Shaping a nanobody against a minor capsid protein

How can one binding surface suit both oily and charged neighbors? The site on this target, a minor capsid protein, mixes hydrophobic side chains with arginine, glutamate, glutamine and exposed loop backbone. A binder has to cover the nonpolar parts while offering partners to the polar groups it takes out of water.

The target sequence is: MNANSPIPVFVLVHNVIVQETHNKSSPANSIYDDNQPTNHEINRVRVQPVNKKELSSQIPTIQGYNYILFIDRINSINQDNYLPQIDDTVIFDGQKHTITQISAVYSLEKEPHHWEVLLT

The starting nanobody (VHH) is: QVQLQESGGGLVQPGGSLRLSCAASGSISGSSWMGWYRQAPGKQREPVAISLTGGDQFYAEPVKGRFTISRDNAQNKVYLQMNSLKPEDTAVYYCWLFRPSPGRTSWGQGTQVTVSS

Predicted structure:
Amino acid sequence: MNANSPIPVFVLVHNVIVQETHNKSSPANSIYDDNQPTNHEINRVRVQPVNKKELSSQIPTIQGYNYILFIDRINSINQDNYLPQIDDTVIFDGQKHTITQISAVYSLEKEPHHWEVLLT
Amino acid sequence: QVQLQESGGGLVQPGGSLRLSCAASGSISGSSWMGWYRQAPGKQREPVAISLTGGDQFYAEPVKGRFTISRDNAQNKVYLQMNSLKPEDTAVYYCWLFRPSPGRTSWGQGTQVTVSS
């Protein structure tokens, strides 16, 4: 009766671009070595606002984000298989957001059920 | 464990109205999405109307403009107002709850809605 159900596709109505801004491998010291951000498109995701009324406790370590991005292991489409990292930029609806936290959420399987990505 | 209890089904004439209710009991913390699926005889269970966090709502195309979902978060209840009912709305209606953390689906036992002359 407890189905290990992925996040339903009808919830996953958004698309985002995750800009990989963490360049740990290349210094910007030549004209051939432009540190251009790498863009990763992730489709069938959900971006929803944080309910500020339910967060009236306002724990200081939680302040600094306004949205949660849900990426489902099964139903989201992540062609690059790129797992977003803290400080990456997420572009959603023409707006830029910074990733402040990433959590893997587990259910009944060894692999994560989905990821919750906190955005400014 | 979360348990879902539906009520409000029945027999109604075409053009009539019904209001379905679902109460969730047990411990619900964090975000959850609640709503209604239906299953007509010989068909697959399909989503009808879903109340999402932040006030977003999903409606299946055949019910848009006729059905209205509402949610009482304080009591963990969800309601489906069904107006202008048609024979093709005849189905068992199931309350549905999804908790993304920890990725769990819960179903009610269903309530029959029959629309016939």
């Amino acid at each position: 009766m407890n189905a290990n159900s992925p996040i339903p596709v009808f919830v996953l109505v958004h698309n985002v671009i995750v800009q990989e801004t963490h360049n740990k491998s290349s210094p910007a010291n030549s004209i051939y070595d432009d540190n251009q951000p790498t863009n990763h498109e992730i489709n069938r995701v959900r971006v929803q606002p944080v309910n500020k009324k339910e967060l009236s406790s306002q724990i200081p370590t939680i302040q600094g984000y306004n949205y949660i991005l849900f990426i489902d292991r099964i139903n989201s489409i992540n062609q690059d298989n790129y797992l977003p990292q803290i400080d990456d930029t997420v572009i959603f609806d023409g707006q830029k957001h910074t990733i402040t936290q990433i959590s893997a959420v587990y259910s009944l399987e060894k692999e994560p059920h989905h990821w919750e990505v906190l955005l400014t | 464990q979360v348990q879902l209890q539906e009520s409000g089904g029945g027999l109604v004439q075409p053009g009539g109205s019904l209001r379905l209710s679902c109460a969730a009991s047990g411990s619900i913390s964090g975000s959850s999405w609640m709503g209604w699926y239906r299953q007509a005889p010989g068909k697959q269970r399909e989503p009808v109307a879903i109340s999402l966090t932040g006030g977003d709502q999903f409606y299946a195309e055949p019910v848009k403009g006729r059905f209205t979902i509402s949610r009482d978060n304080a009591q963990n209840k969800v309601y489906l107002q069904m107006n202008s009912l048609k024979p093709e709305d005849t189905a068992v209606y199931y309350c549905w709850l999804f908790r993304p953390s920890p990725g769990r689906t819960s179903w009610g036992q269903g309530t029959q809605v029959t629309v016939s002359s």

All structures and outcomes here are computed rather than measured, with each effect judged by comparing predicted interfaces. Numbering runs sequentially along each chain and follows no antibody scheme. Substitutions are always in the binder, and each variant is made from and compared with the incumbent, the best design so far.

The binder's L52, in CDR2, rests against target R46, while its G103, in CDR3, grazes target A3, S5, S107 and H113. Is predicted binding stronger or weaker with L52->I and G103->I? Weaker. The variant cannot be placed reliably on the target, so its contacts are unknown. Branching near the backbone may be awkward at either position, but the two effects cannot be separated.

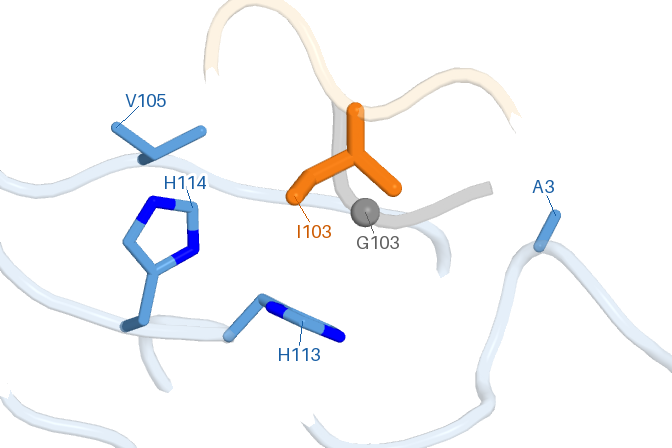
G103->I is shown with target A3, V105, H113 and H114, the old residue in gray, the new one in orange and the target's residues in blue. These views use one predicted model apiece and draw its polar contacts as dashes; a bond that most other predictions lack is treated as absent in the text.

Do L52->F and G103->T, at the same positions beside target R46 and S107, sacrifice binding strength? Yes, a great deal of it in the prediction, and the modelled binding position is uncertain. Perhaps CDR3 needs the small size or flexibility of glycine, although the aromatic ring at 52 could also be responsible.

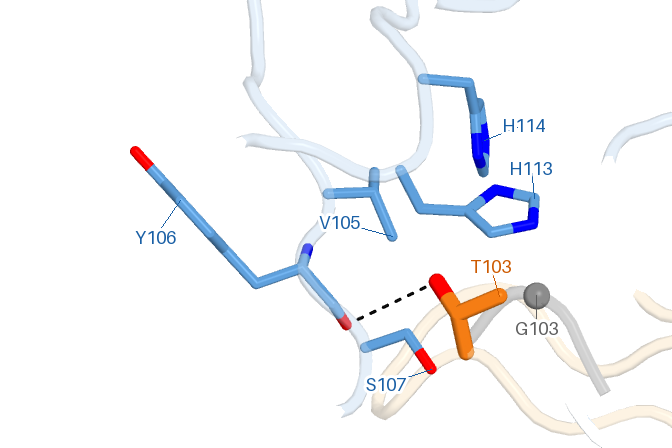
G103->T is shown with target V105, Y106, S107, H113 and H114.

In CDR1, S31 brushes target Q48, and W33 lies against target I7 and V11. With S31->H and W33->Y, is binding tightened or loosened? Greatly loosened, by the look of the prediction, which offers no dependable arrangement of the complex. Tyrosine may cover these hydrophobic residues less well than the larger tryptophan, though the histidine could share the blame.

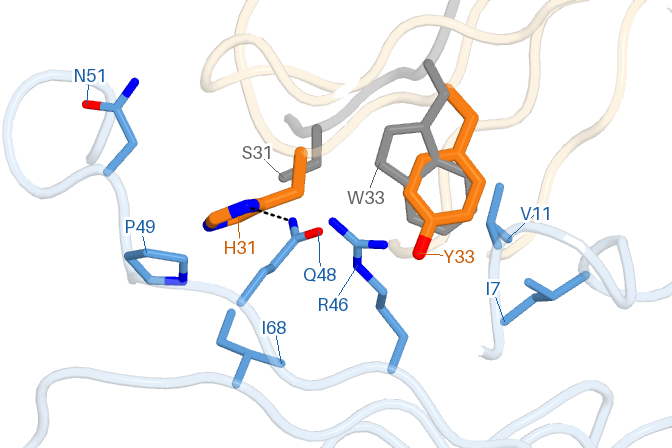
W33->Y and S31->H appear among target I7, V11, R46, Q48, P49, N51 and I68.

T105, in CDR3, forms a hydrogen bond with target S5. Which word fits the predicted binding of the T105->E variant, stronger or weaker? Stronger, and it becomes the incumbent. Glutamate keeps the hydrogen bond and also settles against S5. Its longer side chain probably lets it accept the bond while laying more surface along the target loop.

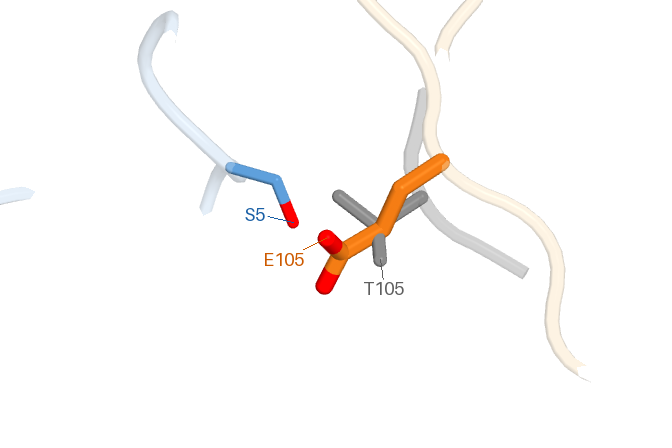
T105->E is shown beside target S5.

F98, also in CDR3, sits against target P6, I7, P8 and H113. Does F98->D cost binding strength? Yes, the computed loss is large. Aspartate retains only a glancing contact with P8, and a new backbone hydrogen bond between binder S31 and target Q48 does not compensate. The likely trouble is that a short, charged group leaves this largely nonpolar patch uncovered and is costly to remove from water.

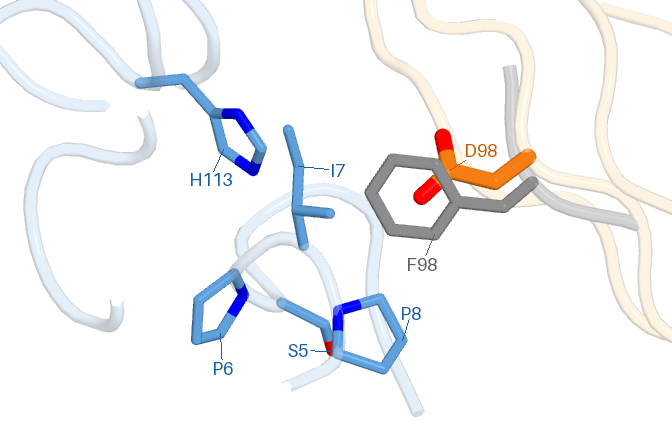
F98->D is shown with target S5, P6, I7, P8 and H113.

R104, in CDR3, has no consistent target contact in the incumbent. Does R104->S tighten or loosen binding? It loosens it, according to the model. The serine merely skims target A3, and the contacts do not explain the loss.

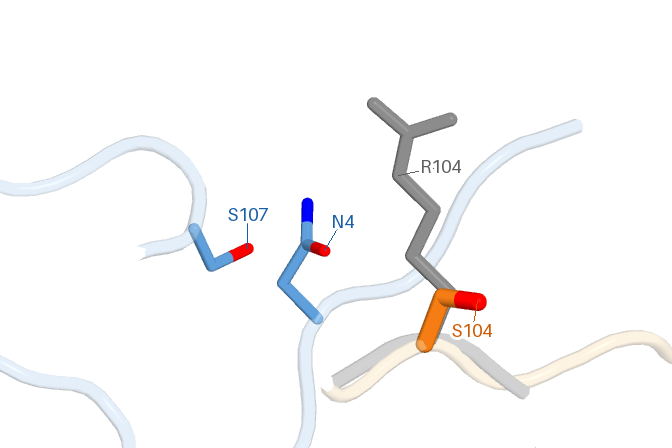
R104->S is shown with target N4 and S107.

The binder's W33 now covers target I7, V11 and F70 and hydrogen bonds to Q48. T53, in CDR2, touches and hydrogen bonds to that same glutamine and has a backbone hydrogen bond with target R46. Is binding expected to be stronger or weaker with W33->L and T53->S? Much weaker, with no trustworthy placement of the binder. Leucine lacks both the broad ring and the NH donor of tryptophan, a plausible cause, but the loss of threonine's methyl group may matter too.

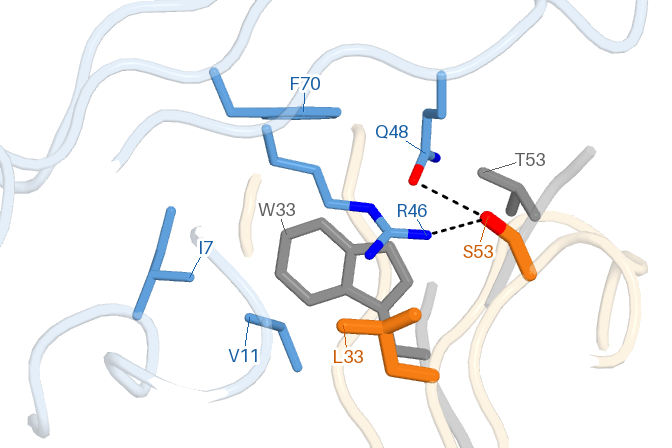
W33->L and T53->S appear with target I7, V11, R46, Q48 and F70.

In CDR2, D56 forms a salt bridge with target R46, and F58 leans on target F10. Do D56->M and F58->H give up binding strength? Yes, predicted strength falls sharply. Methionine hardly reaches R46, while histidine contacts target F10 and V13 and hydrogen bonds to R46. Binder I50 gains contact with target V11, but W33 loses its hydrogen bond to target Q48, T53 its packing there, and framework Y37 its contact with target F10. A histidine hydrogen bond may be a poor replacement for a negative charge beside the arginine.

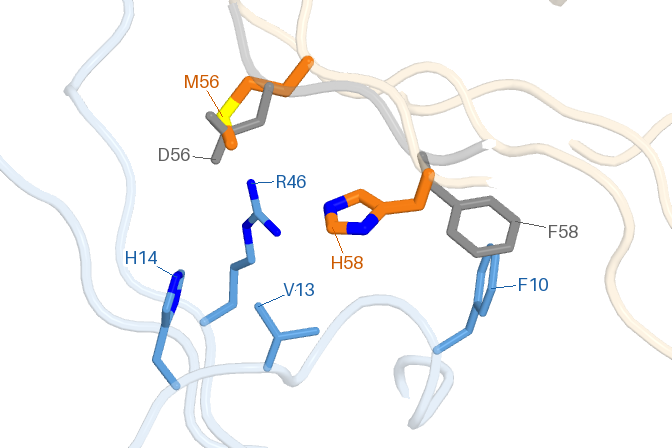
F58->H and D56->M are shown with target F10, V13, H14 and R46.

Binder L52 lies against target V11 and R46, close to the salt bridge made by D56. With L52->F and D56->G, is the modelled grip tighter or looser? Far looser. Phenylalanine keeps the leucine's partners, but glycine makes no lasting contact. Binder T53 trades its packing and hydrogen bond with target Q48 for a backbone bond, and binder G30 loses its backbone bond to target E54. Leaving R46 without a countercharge is again a likely contributor, though it is not tested alone.

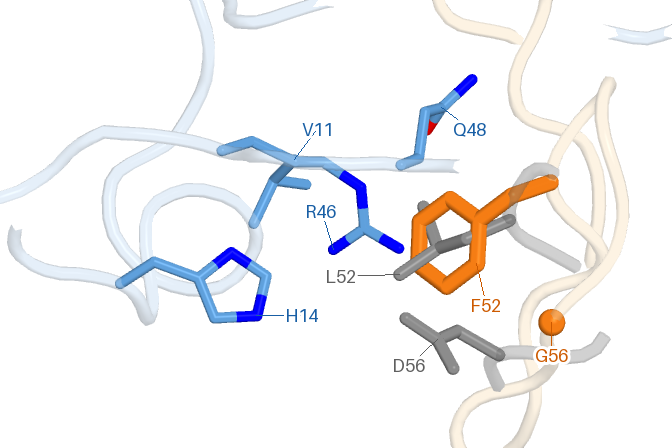
L52->F and D56->G are shown with target V11, H14, R46 and Q48.

G30, in CDR1, has that backbone hydrogen bond with target E54, while G54, in CDR2, just reaches target P49. Do G30->S and G54->E make predicted binding stronger or weaker? Stronger, and both are carried forward. Serine keeps the backbone bond and adds a hydrogen bond to the same glutamate. The binder's own new E54 finds no regular partner, and its T53 loses a hydrogen bond to target Q48. The serine hydroxyl offers a plausible explanation, but the gain belongs to the pair.

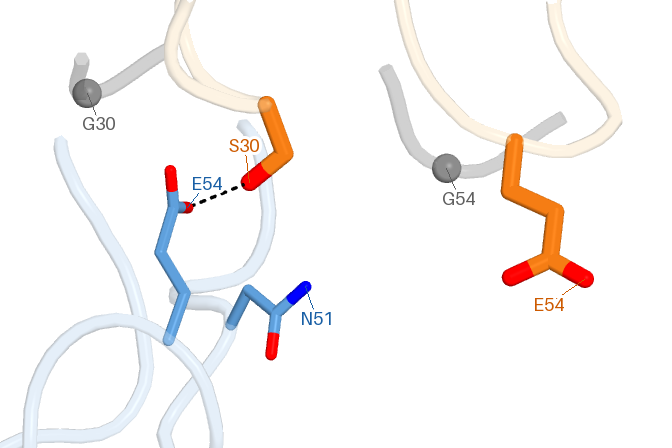
G30->S and G54->E are shown with target N51 and E54, the old binder laid onto the new pose.

In this incumbent, binder S31 has a backbone hydrogen bond with target Q48. Does S31->W sacrifice binding strength? Yes, the model expects weaker binding. Tryptophan meets target V50 and I68 in place of that bond. Elsewhere, binder F98 and E105 gain packing against target S5, and binder P102 gains a backbone bond to target S107. The added contacts do not account for the decline; possibly the lost bond or the strain of fitting a bulky ring outweighs them.

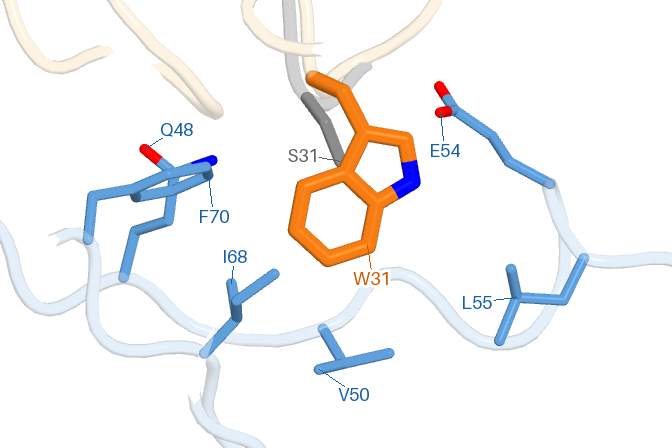
S31->W appears among target Q48, V50, E54, L55, I68 and F70.

Binder F58 rests on target F10, and P102, in CDR3, lightly brushes target V105 and Y106. With F58->E and P102->R, is binding tightened or loosened? Tightened, by the look of the model, and this variant becomes the incumbent. The binder shifts its position, with E58 lying along target F10, V11, V13 and R46 and forming a salt bridge to the arginine. Binder R102 and G103 form backbone hydrogen bonds with target S107. Binder I50 gains target V11 and binder F98 gains target H113, while S30 loses its backbone bond to target E54.

Glutamate seems suited to this border, where its methylene groups can meet nonpolar residues as its tip reaches a positive charge. Replacing proline may also free the CDR3 backbone to bond. Neither substitution can be credited alone.

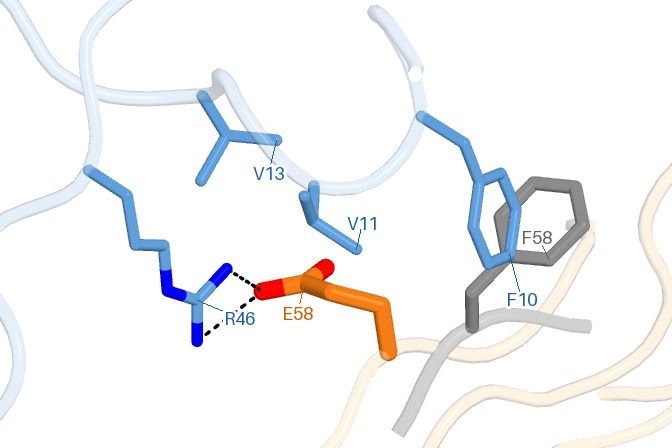
F58->E is shown with target F10, V11, V13 and R46.

Binder T53 now sits against target Q48, and binder E105 against target S5. Which describes computed binding after T53->R and E105->L, stronger or weaker? Weaker, by a wide margin. Arginine only grazes target P49, and leucine moves onto target P8. Binder W33 gains packing with target R46 and Q48, but E58 comes away from target F10, V11 and V13. A long, positive side chain near target R46 may unsettle CDR2, and the variant also gives up the glutamate that helped at 105.

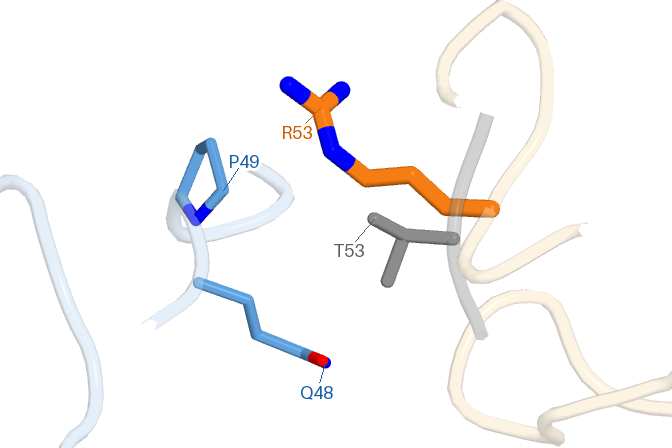
T53->R is shown beside target Q48 and P49.

Binder W33 still spans target I7, V11 and F70 and bonds to Q48, while binder R104 now touches target L108. Do W33->P and R104->N cost binding strength? Yes, heavily, in the prediction. Neither new residue holds a contact, and the binder shifts. Its P47 and I50 move onto target P8 and its L52 onto target F70, while its T53, E58 and W96 lose target Q48, V13 and P8, respectively. Proline removes the large ring and may distort the backbone, which fits the other losses involving W33, though each includes a second substitution.

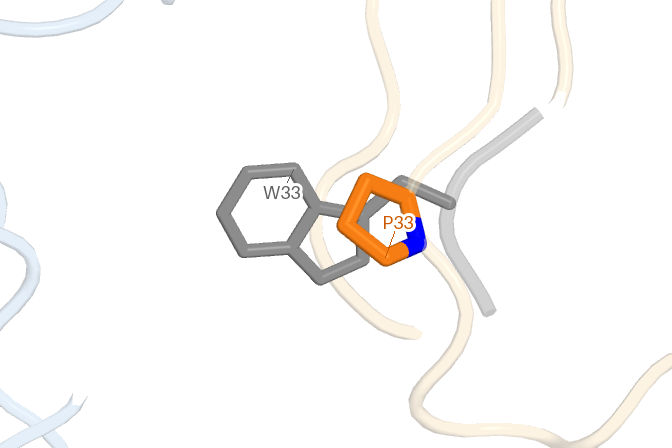
W33->P is shown with the old binder laid onto the new pose and no target residue near enough to draw.

In CDR2, I50 contacts target F10 and V11, and Y59 scarcely meets F10. Do I50->T and Y59->H tighten or loosen the predicted binding? They loosen it. Both positions keep their partners, but binder E58 loses target V11, and binder P100 loses a backbone hydrogen bond to target H114. The smaller, more polar threonine may suit this oily patch less well, although an effect of the histidine cannot be excluded.

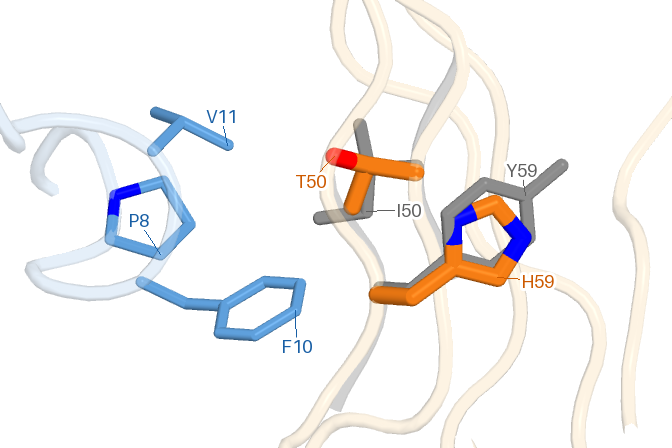
I50->T and Y59->H appear with target P8, F10 and V11.

Binder E58 lies across target F10, V11 and V13 and pairs with R46, while its neighbor Y59 remains at the fringe of F10. Is modelled binding stronger or weaker with E58->I and Y59->W? Weaker. Isoleucine keeps only F10 and V11, and tryptophan stays as peripheral as tyrosine. New hydrogen bonds from binder Q1 and E105 to target N2 and S5, respectively, do not make up the difference, nor does W33 meeting target R46. This suggests that hydrophobic contact alone is worth less at 58 than contact combined with a salt bridge.

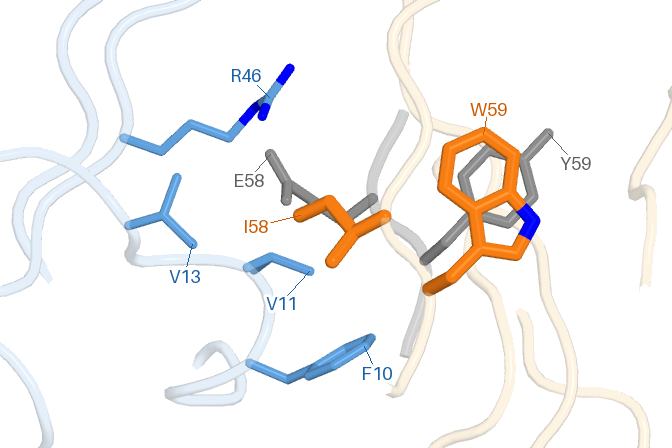
E58->I and Y59->W are shown with target F10, V11, V13 and R46.

Binder D56 pairs with target R46 and touches P49, and binder R102 has a backbone bond with target S107. Do D56->M and R102->K sacrifice binding strength? No, predicted strength is about preserved, and the incumbent stays. Methionine lies against target Q48 and P49, lysine keeps the backbone bond, and binder W33 loses its hydrogen bond to Q48. Unlike the earlier variants lacking D56, this one has E58, which probably still supplies a countercharge for target R46.

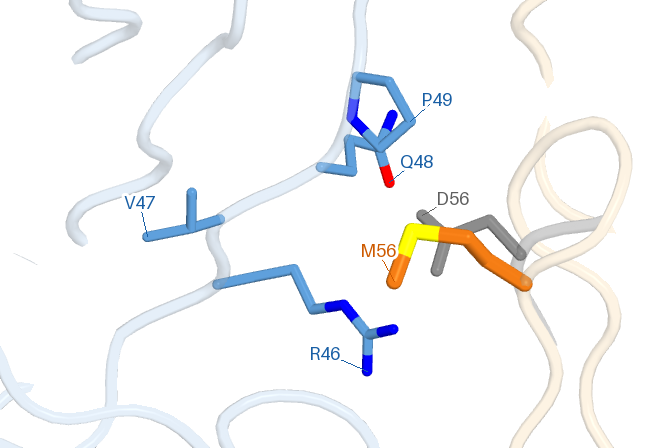
D56->M is shown with target R46, V47, Q48 and P49.

Binder Y59 skims target F10, and S101, in CDR3, now makes only faint contact with target V105 and E116. With Y59->F and S101->K, is binding tightened or loosened? Seemingly neither, as computed, so the pair is not kept. Phenylalanine remains marginal, while lysine forms a salt bridge with target E116. That bridge may only just repay the cost of immobilizing a flexible side chain and drawing both charges out of water.

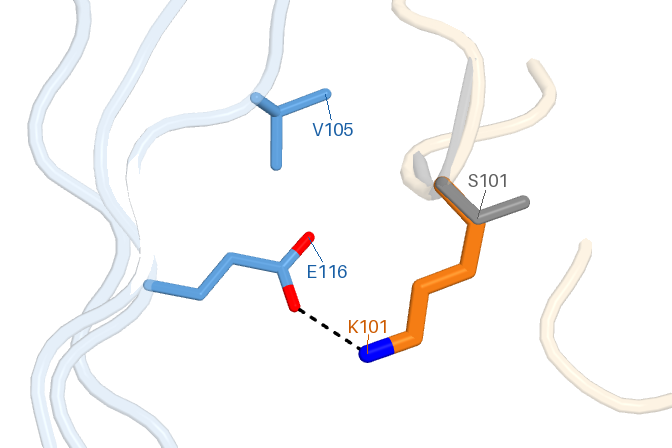
S101->K is shown with target V105 and E116.

W96, at the base of CDR3, rests against target P8. Is the W96->L variant expected to bind more strongly or more weakly? More weakly. Leucine makes no persistent contact. Binder F98 takes up contact with P8, but E58 loses target V11 and P100 loses its backbone bond to target H114. Aromatic faces fit well against proline rings, and leucine is probably too short to do the same job.

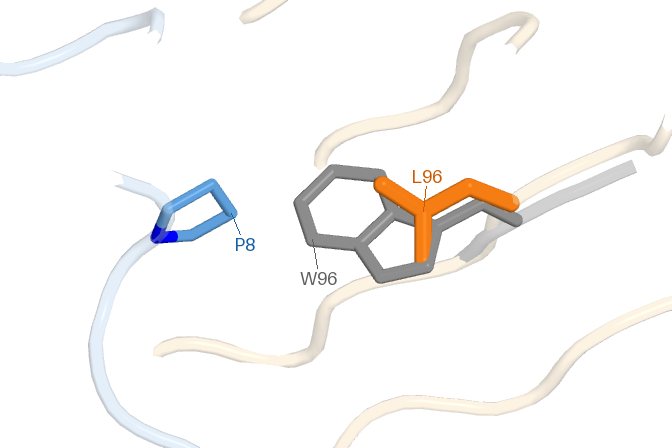
W96->L is shown beside target P8.

Which design is best overall? It is the incumbent carrying G30->S, G54->E, F58->E, P102->R and T105->E, which has a confidently modelled interface and is predicted to bind far better than the starting nanobody.

Its sequence is: QVQLQESGGGLVQPGGSLRLSCAASGSISSSSWMGWYRQAPGKQREPVAISLTEGDQEYAEPVKGRFTISRDNAQNKVYLQMNSLKPEDTAVYYCWLFRPSRGRESWGQGTQVTVSS

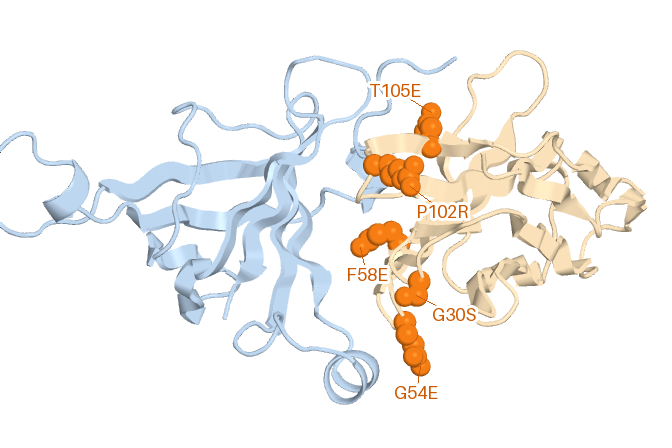
The whole final complex is shown with the target in pale blue, the binder in pale orange and the side chains that differ from the start as orange spheres.

What does this target want from a binder? The predictions favor broad aromatic side chains over its nonpolar surface: W33 on target I7, V11 and F70, with a hydrogen bond to Q48; W96 on target P8; and F98 on target I7 and H113. Single substitutions support W96 and F98, whereas the case for W33 rests on paired ones. Binder P47, I50, L52 and A60 complete the nonpolar cover around target F10 and V11.

They also favor an acidic partner for target R46, supplied by D56 and E58, with D56 appearing replaceable when E58 is present. Around the edge, the preferred design has glutamate at 105 beside target S5 and small polar residues at 30, 31 and 53. Its P100, R102 and G103 form backbone hydrogen bonds with target H114 or S107, so loop shape may matter as much as side-chain identity there.

The predictions argue against shrinking the central aromatics, putting aspartate at 98, leaving target R46 without a countercharge, or shortening R104. Added bulk at 31, 53 or 103 also accompanies weaker modelled binding. An extra contact or salt bridge is not enough by itself, and the favored changes are those that improve the polar fit while keeping the central aromatics in place.